Researcher: The target is a bacterial DUF59 domain-containing protein, possibly just one domain of it, and the binder is a nanobody.

Target sequence: MRVSSADSEPTSAGEALPAVDARYPDETTPNTTDAIHAAIVEGIKTIYDPEIPVDIWQLGLIYGIEVNEDRTVYVRMTLTSPMCPTAQSLVGQVELAAREAPHVKDATVELVWEPPWTMDSMSEEARLLLGF

Starting nanobody: QVQLVESGGGLVQAGGSLRLSCAASGFTFDGGLMRWYRQAPGKEREWVAAITLLGGLTYYADSVKGRFTISRDNAKNTVYLQMNSLKPEDTAVYYCNVLLLDEDKRFVEYWGQGTQVTVSA

A model of the two together, with the target as the first chain:
């Protein structure tokens, strides 16, 4: 059921959830933690590092995604360098992607530095695509 | 328009050193990945080294680790490849390359014209 480590977050669930009525019966993201997790991952795959032109999922920057039963989300992530001047932008983009996933009430992103990121953290597919 | 111009190639004896330069224009060094590639006669182009332009993180092909060093000088919009302990197997045309995200979030790759490095026995 749970897909990563968790932390509790306050949430709200406005009318958007009831708006998953019959107008999206087969095309909406199911209201399960696994489906919500997958939707968050798809949103994260649209975010890319400004220095290494690979999406941050394949780059290995996401260390964990916890989708709680109250529809709050907790994401642990890192950056390619502690001195990255775009840190706030990337963290904000991840938070927005998680918050905008269907059925999510709220999202919190924690920036962590252990384990430190290296070029070897990226996926083999990404390394081949970049020609490494 | 993005342009990359390599320089610093030449003829050197085995064991010697060269420093290549890649002067860049037409984009800002506020992000991006610059790389060196090389192509020996009759062989496929191969990756040599890479550096992130803002963070300065470096990565090397196994064949050059410990002998080559990539670096950047952002004030001069220039990336360097210091090549030490050169071997005849390092003989190739060396190309500078940059990989950028454009305004439409598409990856765009640009190449320089190359500079010849010849290492004699």
């Amino acid at each position: 059921m749970r897909v990563s480590s968790a932390d509790s977050e306050p949430t709200s669930a406005g009318e958007a959830l009831p708006a998953v009525d019959a107008r999206y019966p087969d095309e909406t993201t199911p209201n399960t933690t696994d489906a919500i997790h997958a939707a968050i991952v798809e949103g994260i795959k649209t975010i890319y590092d400004p220095e290494i032109p690979v999406d941050i999922w394949q780059l290995g920057l996401i260390y964990g995604i916890e989708v709680n039963e109250d529809r709050t989300v907790y994401v642990r992530m890192t950056l390619t360098s502690p001195m990255c001047p775009t840190a706030q932008s990337l963290v904000g983009q991840v938070e927005l992607a998680a918050r905008e996933a269907p059925h999510v009430k709220d999202a919190t992103v924690e920036l962590v530095w252990e384990p430190p990121w290296t070029m070897d953290s990226m996926s083999e597919e990404a390394r081949l695509l970049l020609g490494f | 328009q993005v342009q990359l111009v390599e320089s610093g190639g030449g003829l050197v004896q085995a064991g010697g050193s060269l420093r290549l330069s890649c002067a860049a224009s037409g984009f800002t060094f506020d992000g991006g990945l610059m790389r060196w590639y090389r192509q020996a006669p009759g062989k496929e182009r191969e990756w040599v080294a890479a550096i992130t332009l803002l963070g300065g993180l470096t990565y090397y092909a196994d064949s050059v680790k410990g002998r080559f060093t990539i670096s950047r000088d952002n004030a001069k919009n220039t990336v360097y490849l210091q090549m030490n302990s050169l071997k005849p197997e390092d003989t190739a045309v060396y190309y500078c390359n940059v990989l950028l995200l454009d305004e439409d979030k598409r990856f765009v790759e640009y190449w320089g014209q190359g500079t010849q490095v010849t290492v004699s026995a």

Where do they meet?

Modeller: The site spans target loops around Glu51, Pro53 and Thr80 to Pro85, and a largely hydrophobic patch including Trp117, Met119 and Phe132. The nanobody's CDR2 loop covers much of it, while CDR3 lies against target Tyr48 and Pro53. Numbering runs sequentially along each chain, without an antibody scheme. All structures and binding effects here are computed, not measured.

Researcher: What does Lys105Met in CDR3 do?

Modeller: It is predicted to impair binding. Lys105 rests against target Tyr48, whereas the methionine design cannot be placed reliably, so its contacts offer no explanation. The starting nanobody remains the current lead.

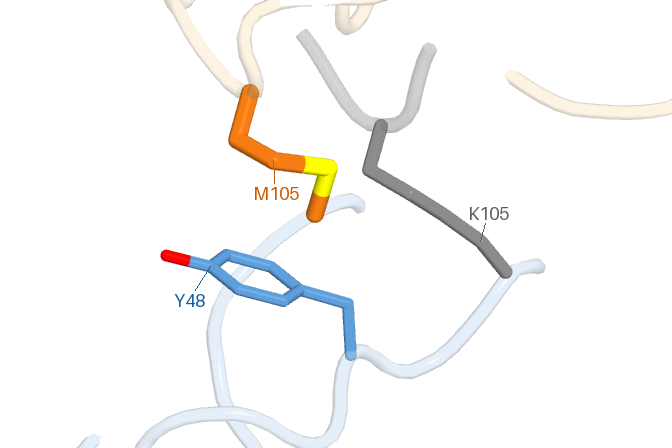
Lys105Met beside target Tyr48, with the old side chain gray, the new one orange and target residues blue. Throughout, dashed lines are the polar contacts of just the one model drawn; the text goes by what most predictions agree on, which may be fewer bonds.

Researcher: And Leu99Phe, in the same loop?

Modeller: That is expected to reduce affinity, so leucine stays. Leu99 sits against target Pro53. An aromatic ring may be too bulky there, although the new design has no dependable pose to confirm this.

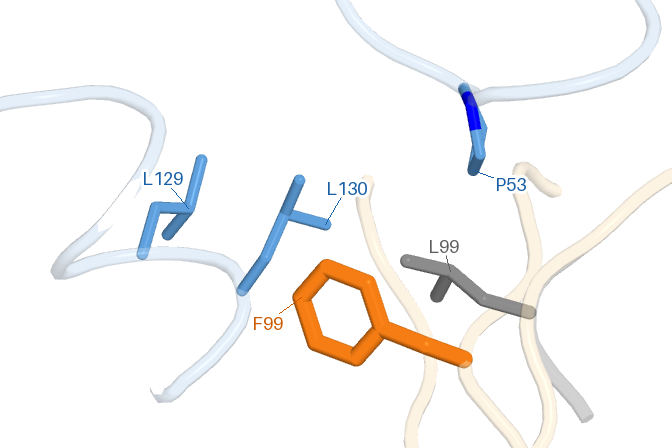
Leu99Phe with target Pro53, Leu129 and Leu130.

Researcher: What about Leu57Thr in CDR2 together with Lys105His?

Modeller: Predicted binding is about the same, and neither is kept. Leu57 lies against target Thr80 and Trp117, while threonine only grazes target Ser81. His105 preserves the contact with target Tyr48. Nanobody Thr52 gains a hydrogen bond to target Glu51, so gains may offset losses.

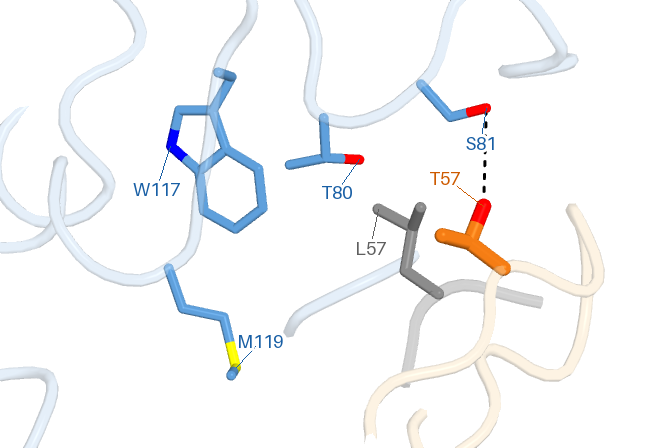
Leu57Thr with target Thr80, Ser81, Trp117 and Met119.

Researcher: How does Leu57Val fare alone?

Modeller: It is predicted to improve binding, and this design becomes the current lead. Valine replaces leucine's packing with light contact to target Thr80, Ser81 and Trp117. A compact hydrophobic side chain may let CDR2 settle more comfortably, but the contacts alone do not explain the gain.

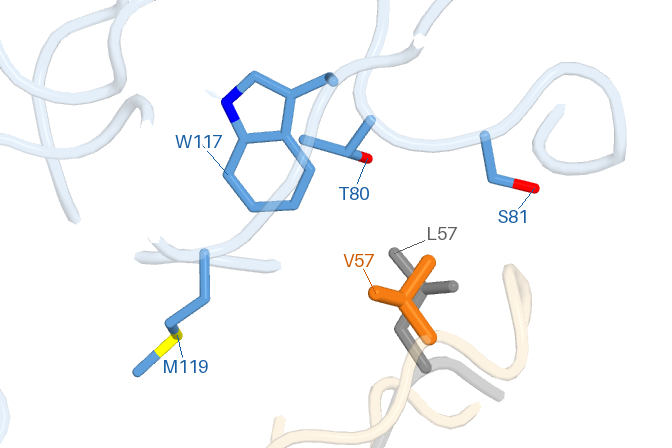
Leu57Val with target Thr80, Ser81, Trp117 and Met119.

Researcher: Suppose Gly55Glu in CDR2 comes with Phe107Tyr in CDR3.

Modeller: The pair is expected to reduce affinity sharply and is dropped. Gly55 makes backbone hydrogen bonds to target Glu51 and Ser81. Glutamate still bonds to both and also reaches target Cys84 and Pro85. Tyr107 keeps phenylalanine's contact with target Pro53, adding Tyr48, Val54 and Leu129. The loss has no clear cause in these contacts: touching more of the target need not help.

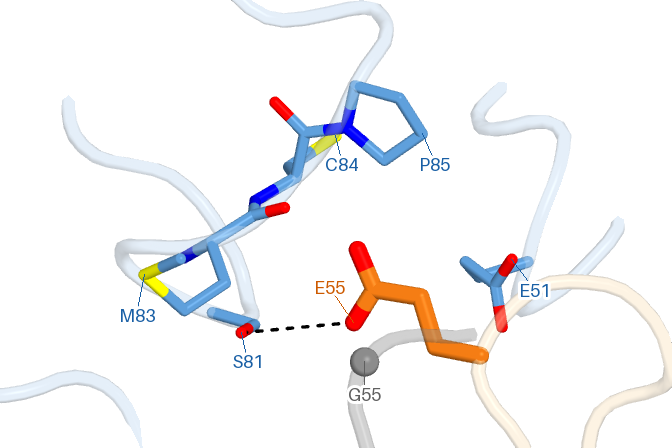
Gly55Glu with target Glu51, Ser81, Cys84 and Pro85.

Researcher: What if Gly55Glu instead accompanies Tyr59Met in CDR2 and Glu109Asp in CDR3?

Modeller: Expected affinity hardly moves, so the current lead stands. Glu55 gains a hydrogen bond to target Thr80 and packs against Cys84 and Pro85, but approaches the target's negatively charged Asp49 and Glu51, which may cancel the benefit. Met59 covers target Met119 and Phe132 as tyrosine does. Neither residue at 109 makes a lasting contact.

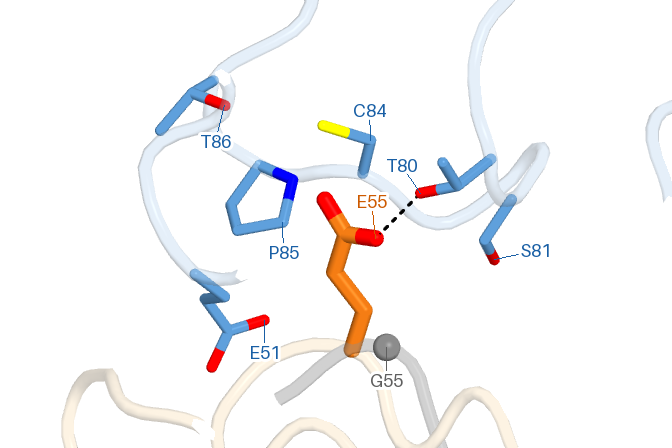
Gly55Glu with target Glu51, Thr80, Cys84 and Pro85.

Researcher: And Gly55Glu and Tyr59Met with Lys105Gly?

Modeller: This combination is predicted to improve binding, and all three enter the current lead. Glu55 and Met59 make the contacts just described, nanobody Val57 settles against target Thr80, and framework Trp47 again reaches target Met119. Position 105 has no stable contact before or after. This design differs from the previous one only at 105 and 109, which suggests an indirect effect, perhaps on CDR3's shape.

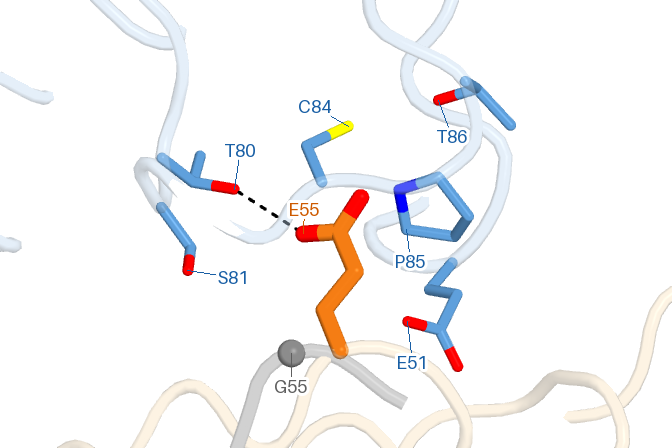
Gly55Glu among target Glu51, Thr80, Ser81, Cys84 and Pro85.

Researcher: From there, what do Glu55Ser, Met59Tyr and Phe107Arg do?

Modeller: They are predicted to impair binding severely, and none is retained. Ser55 adds a hydrogen bond to target Glu51 but gives up Thr80, Cys84 and Pro85. Tyr59 leaves target Phe132 for Ile52 and Trp117, and Arg107 bonds to the backbone of target Pro53. Nanobody Gly32 and Leu53 lose their backbone bonds to target Glu51, a plausible cost that cannot be assigned to one substitution.

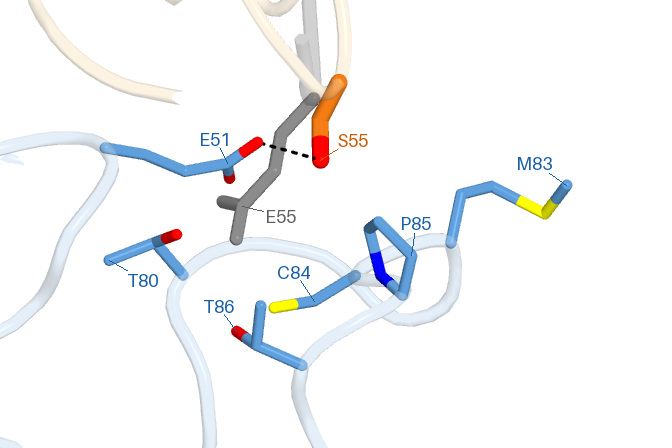
Glu55Ser with target Glu51, Thr80, Cys84 and Pro85.

Researcher: What about Ala50Phe, Thr52Leu and Glu55Arg, all in CDR2?

Modeller: Together they are expected to reduce affinity greatly, so the current lead holds. Ala50 fits against target Phe132, Thr52 against target Glu51 and Ile52, and Glu55 against target Cys84 and Pro85. Enlarging all three may crowd the interface, but no trustworthy pose emerges.

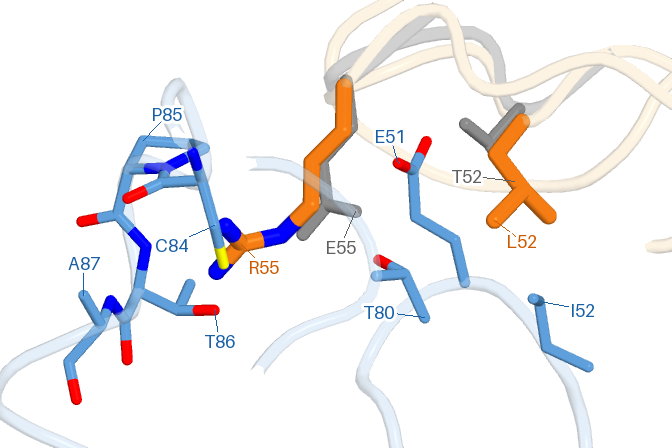
Glu55Arg and Thr52Leu laid onto the earlier design's pose, with target Glu51, Ile52, Thr80 and Pro85.

Researcher: How about Leu101Pro with Phe107Tyr in CDR3?

Modeller: The pair is expected to enhance affinity, and both join the current lead. Phe107 touches target Glu51 and Pro53. Tyrosine keeps the Pro53 contact and hydrogen-bonds to the backbone of target Pro50, presumably through its hydroxyl. Position 101 makes no persistent contact either way, though proline might stiffen the loop. Either could contribute, and tyrosine's earlier showing suggests that context matters.

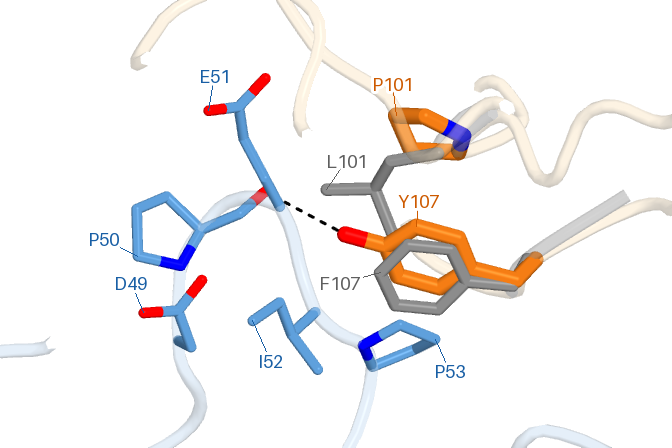
Phe107Tyr and Leu101Pro with target Asp49 through Pro53.

Researcher: What follows from Leu53Thr and Val57Arg in CDR2, plus Tyr107Leu?

Modeller: This design is predicted to impair binding markedly and is set aside. Thr53 keeps the backbone bond to target Glu51. Arg57 forms salt bridges with target Asp49 and Glu51 but lacks valine's contact with Trp117. Leu107 loses the bond to target Pro50, and nanobody Glu55 its bond to target Thr80. Charge pairing apparently fails to repay those losses.

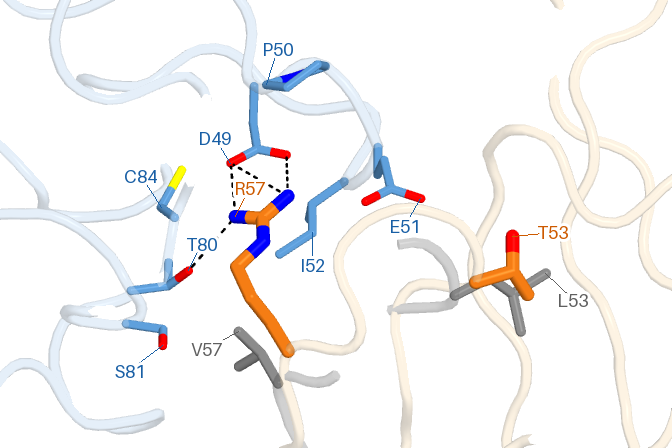
Val57Arg and Leu53Thr with target Asp49, Glu51, Thr80 and Ser81.

Researcher: And Arg35Gly in CDR1 with Tyr107Arg?

Modeller: Predicted affinity is essentially unchanged, so neither is adopted. Glycine removes Arg35's hydrogen bond to the backbone of target Leu130. Arg107 stays against target Pro53 and bonds to the backbone of Leu129 instead of Pro50. One arginine may be compensating for the other along the same stretch of target.

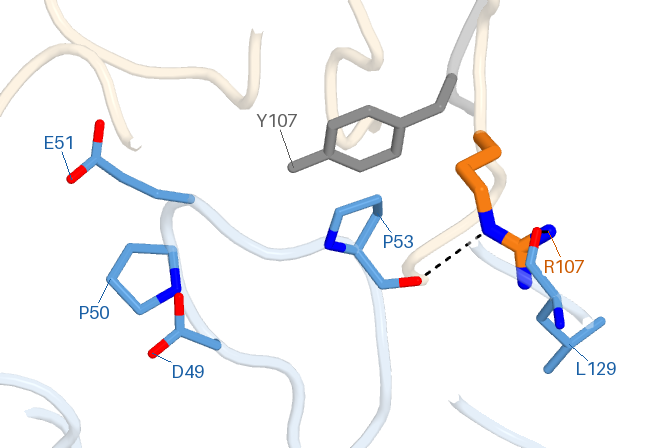
Tyr107Arg with target Pro50, Pro53 and Leu129.

Researcher: What do Leu54Glu and Met59Arg do in CDR2?

Modeller: They are expected to reduce affinity substantially and are discarded. Leu54 lies against target Pro85, and Met59 against target Met119 and Phe132. The new design's placement is uncertain, but charges probably suit these nonpolar surfaces poorly, and Glu54 could also repel target Glu51.

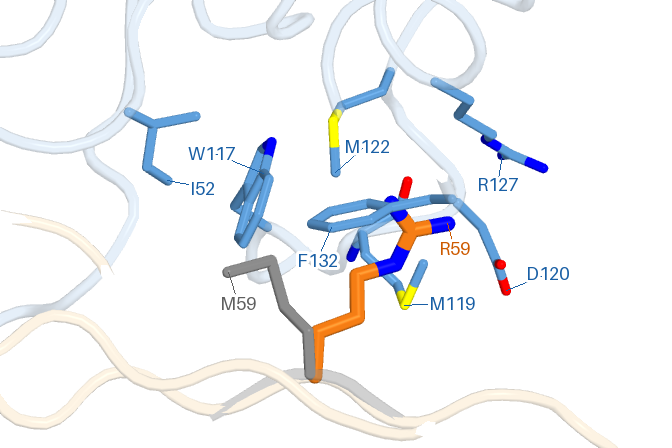
Met59Arg laid onto the earlier design's pose, with target Trp117, Met119, Asp120 and Phe132.

Researcher: Consider Leu53Lys, Glu55Met and Tyr107Phe.

Modeller: Binding is predicted to stay level, leaving the current lead in place. Positions 53 and 55 keep their bonds to target Glu51, which use the backbone and so can survive a new side chain. Met55 removes the like-charge clash but loses the bond to target Thr80, and Phe107 loses the one to target Pro50. These effects may balance.

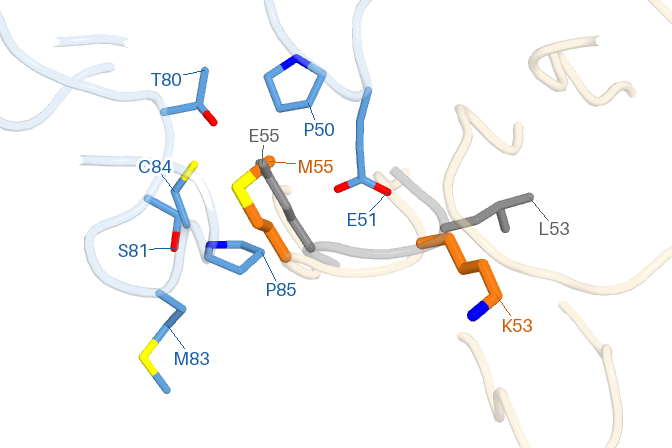
Glu55Met and Leu53Lys with target Glu51, Thr80, Ser81 and Cys84.

Researcher: With Pro101 now present, what about Glu55Ser, Met59Tyr and Tyr107Arg?

Modeller: The trio is predicted to impair binding strongly and is not kept. Ser55 gives up target Thr80, Cys84 and Pro85, Tyr59 leaves target Phe132, and Arg107 lacks the bond to target Pro50. Nanobody Gly32 and Leu53 again release target Glu51. Since Arg107 is tolerated alongside Gly35, suspicion leans toward the other two substitutions, without proof.

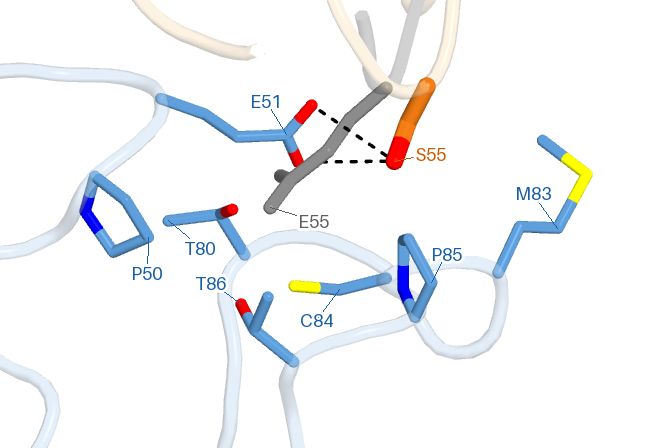
Glu55Ser with target Pro50, Glu51, Thr80 and Pro85.

Researcher: And Thr52Val by itself?

Modeller: It is expected to reduce affinity steeply, so threonine stays. Valine is similar in size and still touches target Glu51 and Ile52, yet nanobody Gly32, Leu53 and Leu54 all lose their backbone bonds to that glutamate. Threonine's hydroxyl probably helps organize the loops around it.

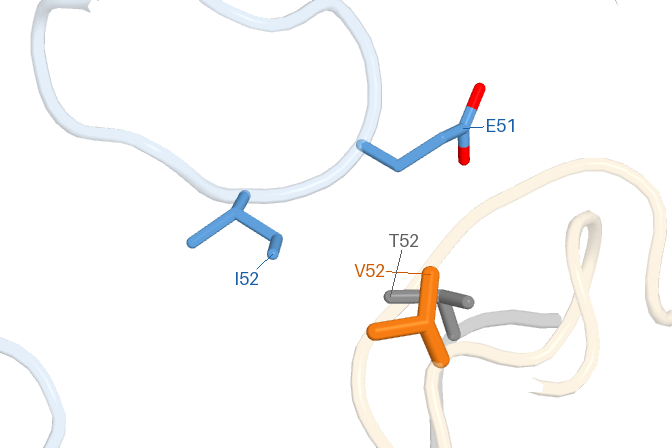
Thr52Val with target Glu51 and Ile52.

Researcher: What about Arg35Val, Glu55Trp and Met59Lys?

Modeller: These are predicted to impair binding heavily, and none carries forward. They replace side chains that bond to target Leu130 and Thr80 and cover Met119 and Phe132. With no reliable pose, tryptophan's bulk and lysine's charge on a hydrophobic patch are only possible causes.

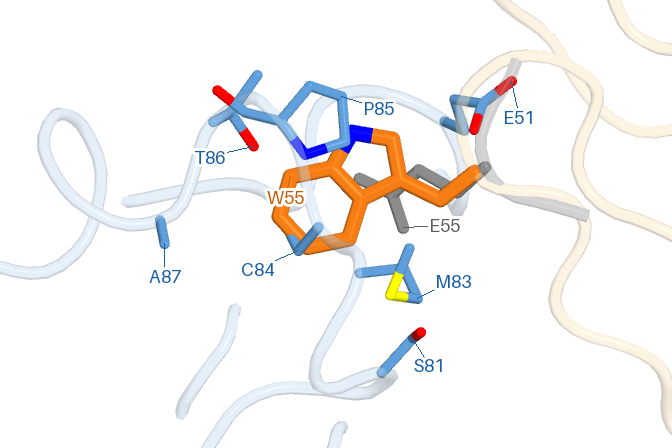
Glu55Trp laid onto the earlier design's pose, with target Glu51, Ser81, Cys84 and Pro85.

Researcher: Which design is best overall?

Modeller: The one carrying Gly55Glu, Leu57Val, Tyr59Met, Leu101Pro, Lys105Gly and Phe107Tyr. It is predicted to bind far better than the start, with moderate confidence in the modelled interface.

Final nanobody: QVQLVESGGGLVQAGGSLRLSCAASGFTFDGGLMRWYRQAPGKEREWVAAITLLEGVTMYADSVKGRFTISRDNAKNTVYLQMNSLKPEDTAVYYCNVLLPDEDGRYVEYWGQGTQVTVSA

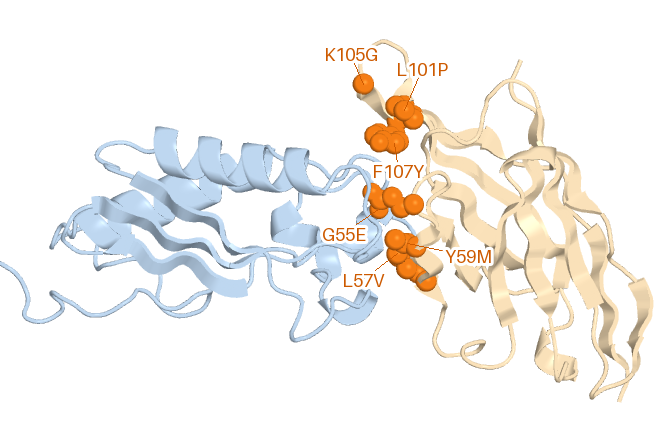
The final complex, with the target pale blue, the nanobody pale orange and side chains that differ from the start as orange spheres.

Researcher: So what does this target want from a binder?

Modeller: The predictions favor surrounding target Glu51 with backbone hydrogen bonds from nanobody positions 32 and 53 to 55, supported by threonine at 52. They also favor hydrophobic cover: nanobody Trp47, Ala50 and Met59 over the target's Met119 and Phe132 patch, Leu54 on target Pro85, and a compact valine at 57 near target Thr80 and Trp117. Valine is the only gain isolated by a single substitution.

At 107, the favored tyrosine offers a ring for target Pro53 and a hydroxyl for the Pro50 backbone. At 55, glutamate reaches target Thr80 despite the nearby acids. Both seem to depend on context, and other residues match them in some combinations.

The predictions argue against removing the hydroxyl at 52, or placing phenylalanine at 99 or methionine at 105. Less certainly, because those substitutions come in groups, they disfavor bulk at 50 and 52 and charges at 54, 57 and 59, even where a salt bridge can form.